Nanobody design against a DUF427 domain-containing protein

The target was a DUF427 domain-containing protein from Phyllobacteriaceae.

Target sequence: MQPLAVNSAGRPGALTITPFDGAVTVRFSDAIIASSERAKVLYEEGHDPVFYIPFDDIYFEFLEKTNTTTRSSLKGTASYWRVQAVGGAADDFMWAYETPDTPALAIACHGAFDPDKARIDADPAEDKRHTPHIPE

Starting nanobody, numbered sequentially rather than by an antibody scheme: QLQLVESGGGLVQAGGSMRLSCAASGSISNLNMGWHRQAPGKQRELVAAIVSNAPFYDDSVKGRFTISRDNTKNTVYLQMNSLKVEDTAVYYCARNRVGADGSIFYWGQGTQVTVSS

The predicted pose of the binder on its target:
């Protein structure tokens, strides 16, 4: 029995995908690998939020798809890319579900980046900056 | 391996406020950090996460709790206001390494928060 992607009432492994209202930039070394105002956030029960950036906003000249894959019971098979730029390289830098299973259709051809390897800068839209970011 | 040590928990009356701190043994500036909690007999649940400058909250705490980080002190904070008895739990600081097929969490030891009526 496969769980459906539902909010708080879901089974373990339920997921929700929502647009991120703001800008996300992904860097490796001195290179900008991705820059988007159309990122999505995947919420999966038992997991923290993950940014997914549409392929149109990713600079694939820095990336090489590899033979590494992993499987998720809700999302399908992820493919992986390595990064290479001036000053360095890293394996398994980005993953994506190119043909995701039904619960994850909204992140089809969106890339997620390993935060141990990528510098991910997320800047919420201006109205959200006045509430949670600045301590009093 | 990055070590996380929570502090700031204790006993507080309903309606009160409390701030939790999570001191990390190394840099957290590019890490996904968060707070989770576990009440007796329940599963550990996400309370708040911070990815770069973007905070995320469970609906049950939105508007009452604020996550922040001070990267120069390698510390993550959780400011908890308007506390309810239902907020009683052990609170864990976490560093999340999200993979495509799952998350790997690196946990602190936890700090008890008890909200009395």
């Amino acid at each position: 029995m496969q769980p459906l992607a539902v909010n708080s009432a879901g089974r373990p492994g339920a997921l929700t995908i929502t647009p991120f209202d703001g800008a996300v930039t992904v860097r490796f070394s001195d290179a900008i690998i991705a820059s988007s105002e159309r990122a999505k956030v995947l919420y999966e029960e038992g997991h923290d939020p993950v940014f997914y950036i549409p392929f149109d906003d990713i600079y694939f000249e820095f990336l090489e798809k590899t033979n590494t894959t992993t499987r998720s019971s809700l999302k399908g098979t992820a493919s992986y890319w390595r990064v290479q730029a001036v000053g360095g390289a890293a394996d398994d830098f980005m993953w994506a579900y190119e043909t995701p299973d039904t619960p994850a259709l909204a992140i089809a051809c969106h890339g997620a980046f390993d935060p141990d390897k990528a510098r991910i800068d997320a800047d919420p839209a201006e109205d959200k900056r006045h509430t949670p970011h600045i301590p009093e | 391996q990055l070590q996380l040590v929570e502090s700031g928990g204790g006993l507080v009356q309903a309606g009160g406020s409390m701030r939790l701190s999570c001191a990390a043994s190394g840099s957290i500036s590019n890490l996904n950090m968060g707070w989770h909690r576990q009440a007796p007999g329940k599963q550990r649940e996400l309370v708040a996460a911070i990815v770069s400058n973007a905070p995320f909250y469970d609906d049950s705490v939105k508007g009452r709790f604020t996550i922040s980080r001070d990267n120069t002190k390698n510390t993550v904070y959780l400011q908890m206001n308007s506390l309810k008895v239902e907020d009683t739990a052990v609170y864990y600081c976490a560093r999340n390494r999200v993979g495509a097929d799952g998350s790997i969490f690196y946990w602190g030891q936890g700090t008890q928060v008890t909200v009395s009526s």

All structures and binding effects described here came from computation, not from measurement.

The first design changed the binder's asparagine 53 to lysine and tyrosine 57 to arginine, both in CDR2, and ranked worse than the start. Lys53 kept the backbone hydrogen bond with target Ala122 and turned a hydrogen bond to target Asp123 into a salt bridge. Position 57 had no steady contact before or after. The added charge pairing looked helpful, so the contacts did not explain the decline.

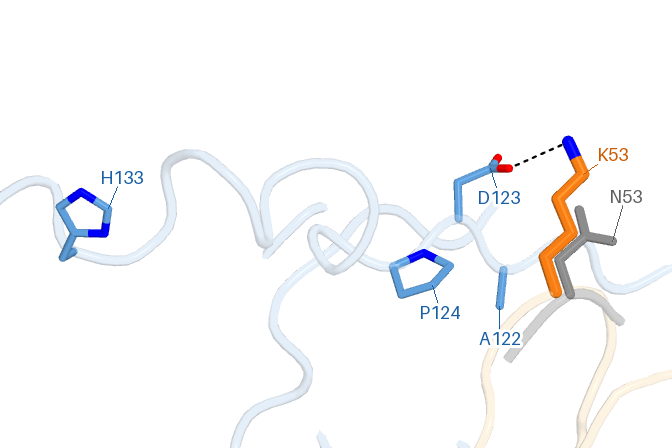
Asparagine 53 to lysine, with the old side chain in gray, the new one in orange, and target Ala122, Asp123, Pro124 and His133 in blue. Dashes in these pictures mark polar contacts in a single prediction; the text follows the consensus of the predictions, so the two can differ.

Serine 52 to threonine, in CDR2, was predicted to impair binding. Ser52 had rested against target Asp121 and Ala122 and hydrogen-bonded to the Ala122 backbone, whereas Thr52 leaned on target Ile120. Nearby contacts rearranged, and binder Asn32 and Ala49 lost their packing against target Pro115 and Pro49. The branched side chain probably fitted poorly so close to the target strand.

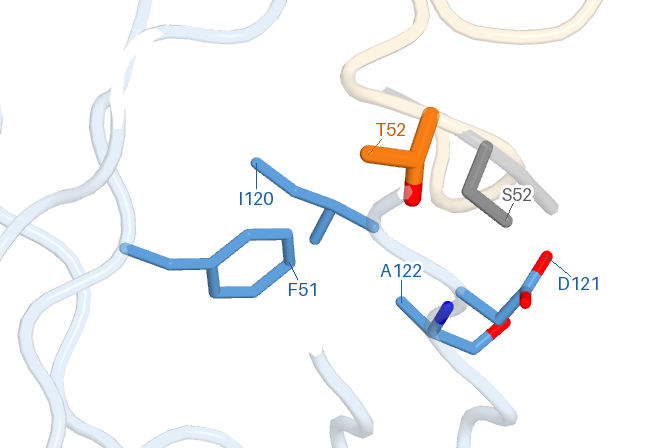
Serine 52 to threonine, with target Phe51, Ile120, Asp121 and Ala122.

Valine 51 to tyrosine in CDR2, together with asparagine 96 to arginine in CDR3, was computed to be strongly unfavorable. Val51 had made a hydrophobic contact with target Phe51, and Asn96 had hydrogen-bonded to target Asp48. The altered binder could not be placed reliably on the target. Either larger residue might have crowded the interface, even though arginine's charge complemented the aspartate.

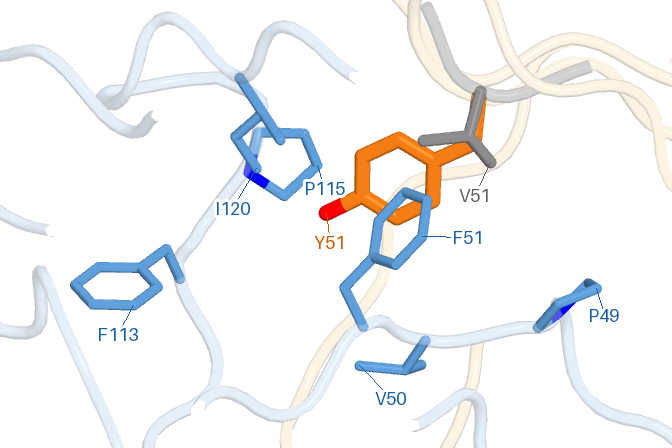
Valine 51 to tyrosine, among target Pro49, Val50, Phe51, Phe113, Pro115 and Ile120.

With arginine 97 to histidine and serine 103 to tyrosine, both in CDR3, the design ranked far worse. Arg97 had formed salt bridges with target Asp114 and Asp116, while Ser103 lay against target His47. No dependable binding geometry emerged. Histidine, shorter and mostly neutral, was unlikely to preserve those salt bridges, but the bulk of tyrosine could also have been responsible.

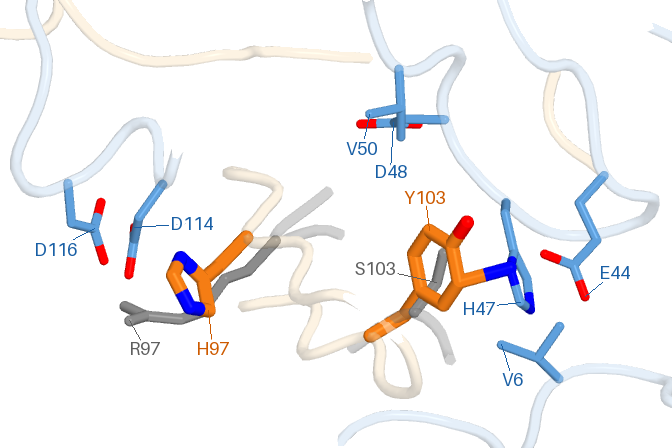
Serine 103 to tyrosine and arginine 97 to histidine, with target residues including His47, Asp48, Asp114 and Asp116.

The single CDR3 substitution valine 98 to tryptophan was predicted to diminish binding sharply. Val98 had touched target Val50, and Trp98 kept that contact while also reaching target Trp95 and Pro115. Wider hydrophobic contact usually helps, so the contacts alone gave no explanation. One possibility was that the large ring could be accommodated only with strain in the loop.

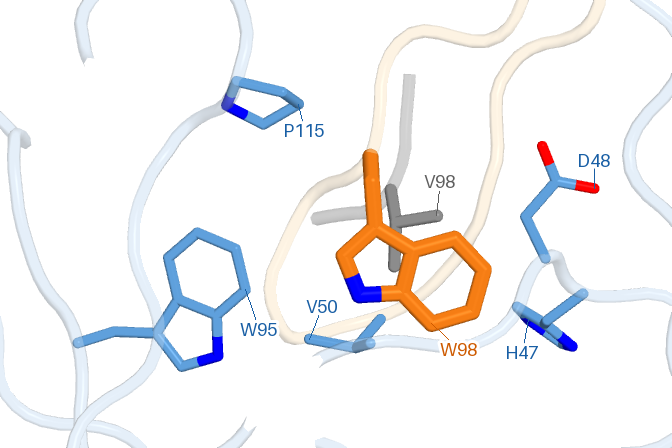
Valine 98 to tryptophan, near target His47, Asp48, Val50, Trp95 and Pro115.

Changing alanine 49 to lysine in CDR2 was computed to be highly unfavorable. The alanine methyl group had sat against target Pro49, and with lysine the binder's placement became uncertain. A long, charged side chain probably had neither room nor a suitable partner at this small nonpolar contact.

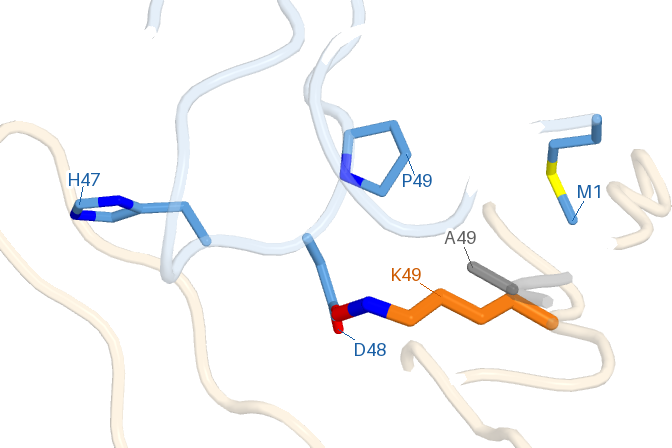
Alanine 49 to lysine, with target Met1, His47, Asp48 and Pro49.

In CDR1, asparagine 30 to phenylalanine ranked worse than the start, which was still the running best. Asn30 had only grazed target Pro115, Ala118, Arg119 and Ile120. Phe30 settled against Arg119, but elsewhere binder Phe56 lost contact with target Tyr43. The new packing may not have compensated for that lost aromatic contact.

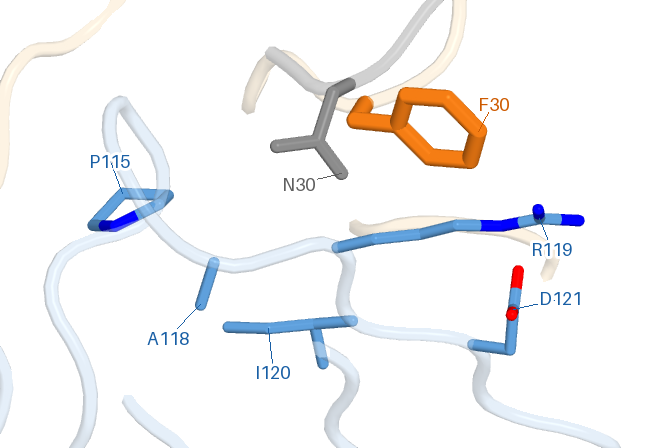
Asparagine 30 to phenylalanine, beside target Pro115 and Ala118 through Asp121.

Serine 52 to histidine combined with valine 98 to leucine was predicted to impair binding severely. The original residues had fitted against target Asp121 and Ala122 and against target Val50, respectively, and the new complex was too uncertain for its contacts to be read. Both substitutions added bulk where larger residues had already fared poorly, which suggested crowding without showing which position mattered more.

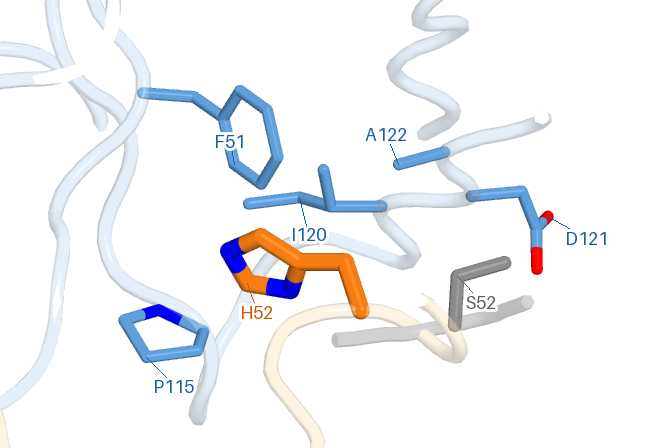
Serine 52 to histidine, with target Phe51, Pro115, Ile120, Asp121 and Ala122.

Glycine 99 to arginine, in CDR3, was predicted to boost binding. Both residues merely brushed target Trp95, and the arginine formed no salt bridge, so direct contacts did not account for the gain. Replacing a flexible glycine may have steadied the loop. This design became the running best, and Arg99 was carried forward.

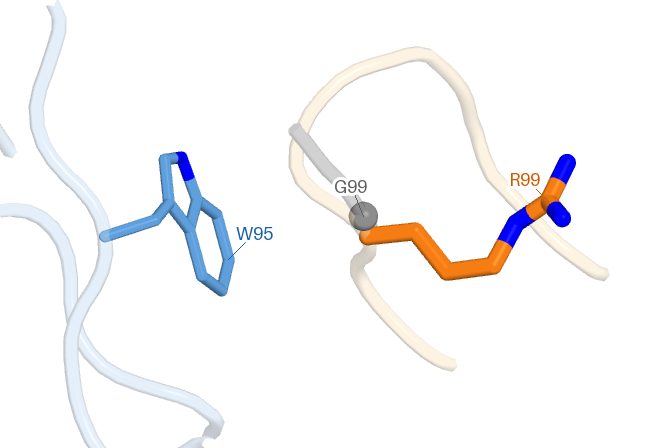
Glycine 99 to arginine, next to target Trp95.

The next design took arginine 99 to leucine and aspartate 101 to proline, and it ranked far worse than the running best. Leu99 remained at the fringe of target Trp95, while Pro101 gave up the aspartate's packing against target Ser72 for glancing contacts. The binder shifted, gaining some packing elsewhere, but its Asn30 lost hydrogen bonds to the target backbone at Pro115, Ala118 and Ile120. Proline may have distorted CDR3, although its effect could not be separated from the loss of Arg99.

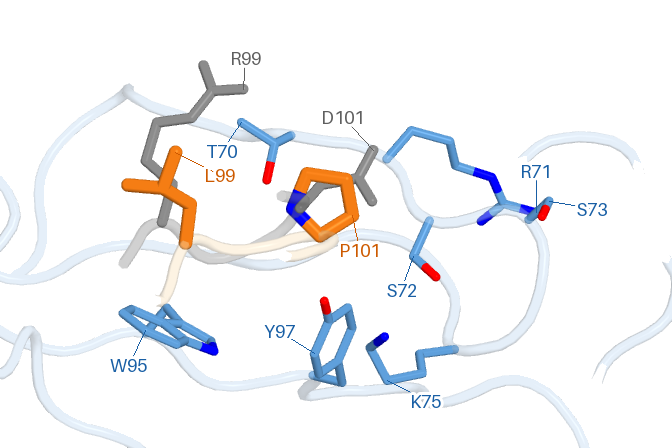
Aspartate 101 to proline and arginine 99 to leucine, with target Thr70 through Ser73, Lys75, Trp95 and Tyr97.

Paired CDR2 substitutions, alanine 49 to arginine and serine 52 to asparagine, were computed to be very unfavorable. The small original residues had nestled against target Pro49 and against target Asp121 and Ala122, and their replacement left no trustworthy arrangement of the complex. This agreed with earlier signs of limited room at both positions, though it isolated neither.

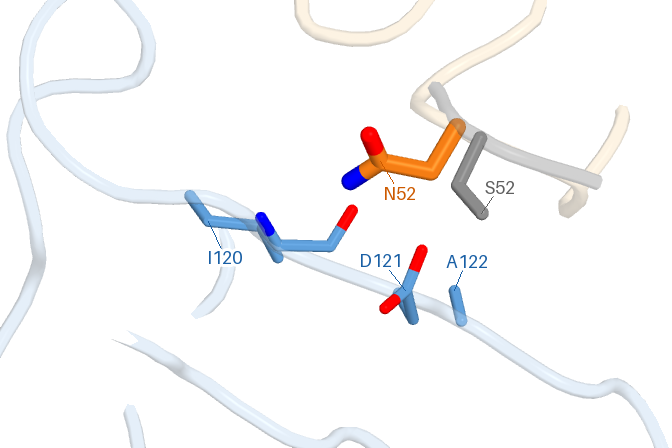
Serine 52 to asparagine, alongside target Ile120, Asp121 and Ala122.

Serine 103 to glutamine left predicted binding essentially unchanged. Ser103 had touched target His47 and hydrogen-bonded to it through its own backbone. Gln103 lay against target His47 and Asp48 and bonded to the Asp48 backbone instead, and binder Phe56 gained contact with target Phe20. The exchange appeared to be roughly even, and serine was retained.

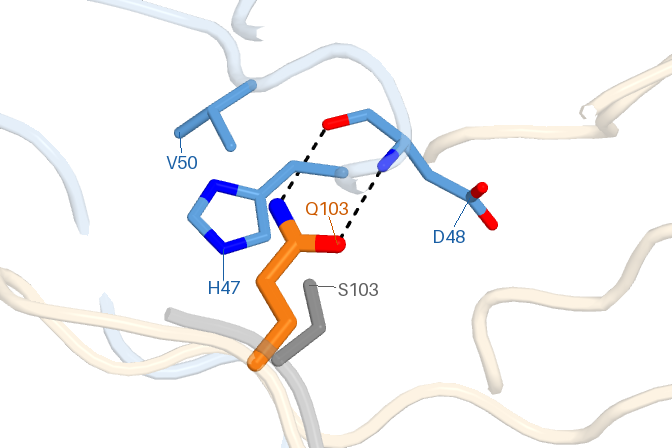
Serine 103 to glutamine, with target His47, Asp48 and Val50.

Serine 52 to alanine, made along with glycine 102 to arginine in CDR3, was predicted to improve binding. Ala52 kept the packing against target Asp121 and Ala122, added target Phe51 and Ile120, and bonded to Ala122 backbone to backbone. Arg102, like the glycine, only skimmed target His47. As the binder shifted, its Ala54 left target Phe20 and its Ser103 lost the hydrogen bond to His47. Removing the hydroxyl plausibly let CDR2 sit closer to a partly hydrophobic surface, but neither substitution was tested alone. Both joined Arg99 in the running best.

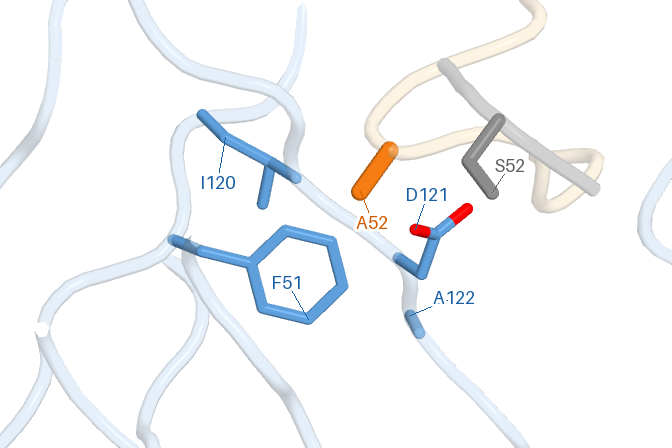
Serine 52 to alanine, with target Phe51, Ile120, Asp121 and Ala122.

A design carrying asparagine 32 to lysine in CDR1 ranked far worse. Asn32 had rested on target Pro115, whereas Lys32 reached to target Asp48 and hydrogen-bonded to the backbone of target Pro49. The binder moved and picked up contacts with target Phe20, but its Asn30 left target Arg119 and its Asn53 lost a hydrogen bond to target Asp121. The longer side chain seemed to pull the interface out of register.

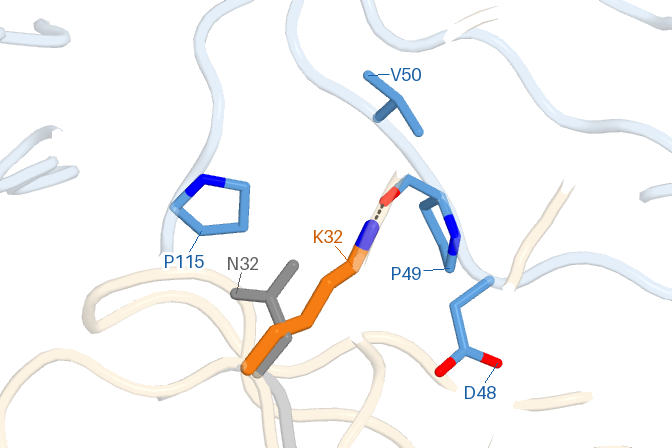
Asparagine 32 to lysine, near target Asp48, Pro49, Val50 and Pro115.

Arginine 95 to tyrosine and alanine 100 to serine, both in CDR3, were together predicted to diminish binding. Tyr95 lost the arginine's salt bridge with target Asp116 and found no steady partner. Ser100 preserved the alanine's backbone hydrogen bonds to target Lys75 and Tyr97 and its contact with target Trp95, while adding hydrogen bonds to target Thr70 and Tyr80. These additions apparently did not offset the missing salt bridge and a shift that cost CDR1 its packing against target Pro115 and Arg119.

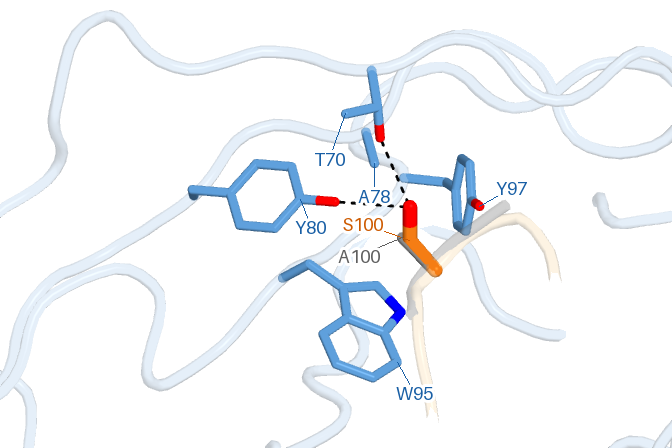
Alanine 100 to serine, among target Thr70, Ala78, Tyr80, Trp95 and Tyr97.

Combining phenylalanine 56 to valine in CDR2 with phenylalanine 105 to asparagine in CDR3 was computed to be strongly unfavorable. Phe56 had covered target Val41, Tyr43, Pro49 and Phe51, a hydrophobic patch that valine scarcely reached. Phe105 had lain against target His47 and Asp48, while Asn105 only grazed Asp48. The binder shifted, and its Asn96 lost the hydrogen bond to Asp48. Lost aromatic packing was the likely cause, with each ring's share unknown.

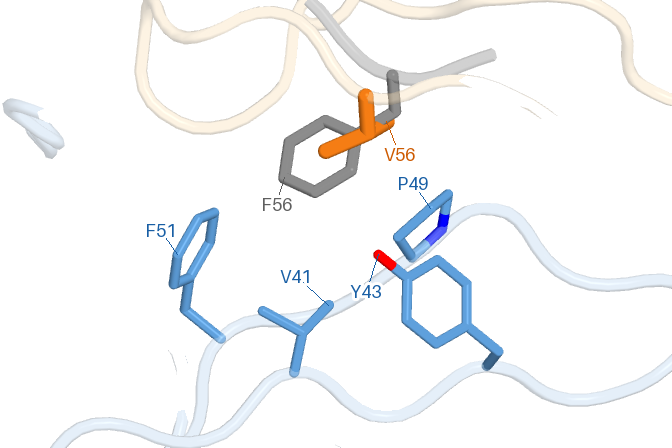
Phenylalanine 56 to valine, with target Val41, Tyr43, Pro49 and Phe51.

Phenylalanine 56 to tyrosine, with the reversion of arginine 102 to glycine, was predicted to impair binding greatly. Tyr56 held on to target Pro49 and Phe51 but lost Val41 and Tyr43, and Gly102 made no steady contact. In the shifted complex, binder His36 lost its hydrogen bond to target Asp48, and binder Ser103 left target His47. The hydroxyl may have suited the hydrophobic patch poorly, and the glycine may have loosened CDR3.

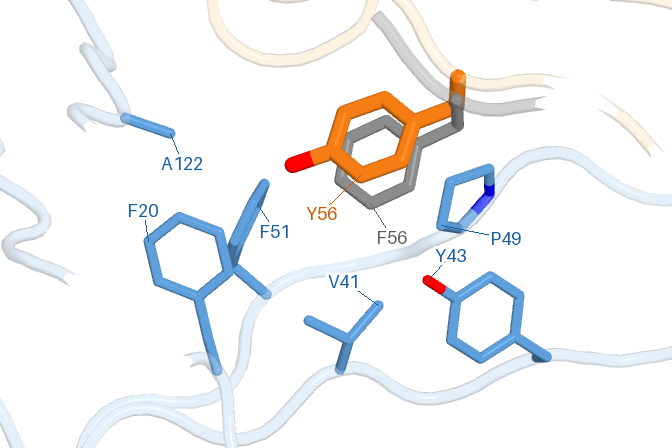
Phenylalanine 56 to tyrosine, with target Phe20, Val41, Tyr43, Pro49, Phe51 and Ala122.

Asparagine 30 to aspartate was computed to be about neutral. The similarly shaped Asp30 kept the contact with target Arg119 but brought a negative charge close to target Asp121. Attraction to the arginine and repulsion from the aspartate may have balanced out. Asn30 stayed in the running best.

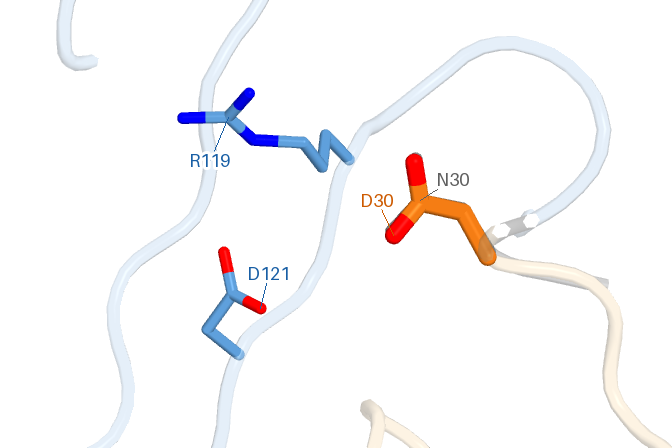
Asparagine 30 to aspartate, beside target Arg119 and Asp121.

The best design overall carried serine 52 to alanine, glycine 99 to arginine and glycine 102 to arginine. It ranked far better than the start, and its interface was predicted with confidence.

Final sequence: QLQLVESGGGLVQAGGSMRLSCAASGSISNLNMGWHRQAPGKQRELVAAIVANAPFYDDSVKGRFTISRDNTKNTVYLQMNSLKVEDTAVYYCARNRVRADRSIFYWGQGTQVTVSS

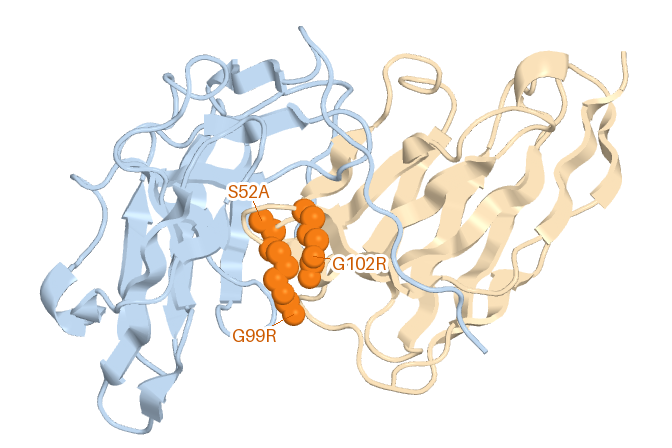
The whole final complex, with the target in pale blue, the binder in pale orange, and side chains that differ from the start as orange spheres.

The predictions favored a binder that covered the target's hydrophobic patch around Pro49 and Phe51 with Phe56 and Val51, and met its acidic residues with polar or positive partners. Binder Arg95 and Arg97 paired with target Asp116, while binder His36 and Asn96 hydrogen-bonded to target Asp48, with binder Leu46 and Phe105 packed around it. The backbone of binder Ala100 held CDR3 against target Lys75 and Tyr97.

Compact side chains were favored where the binder approached closely, namely alanine at 49 and 52 and valine at 98. Designs with arginine in place of glycine at 99 and 102 ranked better despite little direct contact, although the gains at 52 and 102 were seen only together. Aspartate at 30 and glutamine at 103 were tolerated. The predictions argued against phenylalanine at 30, lysine at 32 and added bulk at 49, 52 or 98. On the evidence of paired substitutions, they also discouraged replacing the interface phenylalanines or the salt-bridging arginines.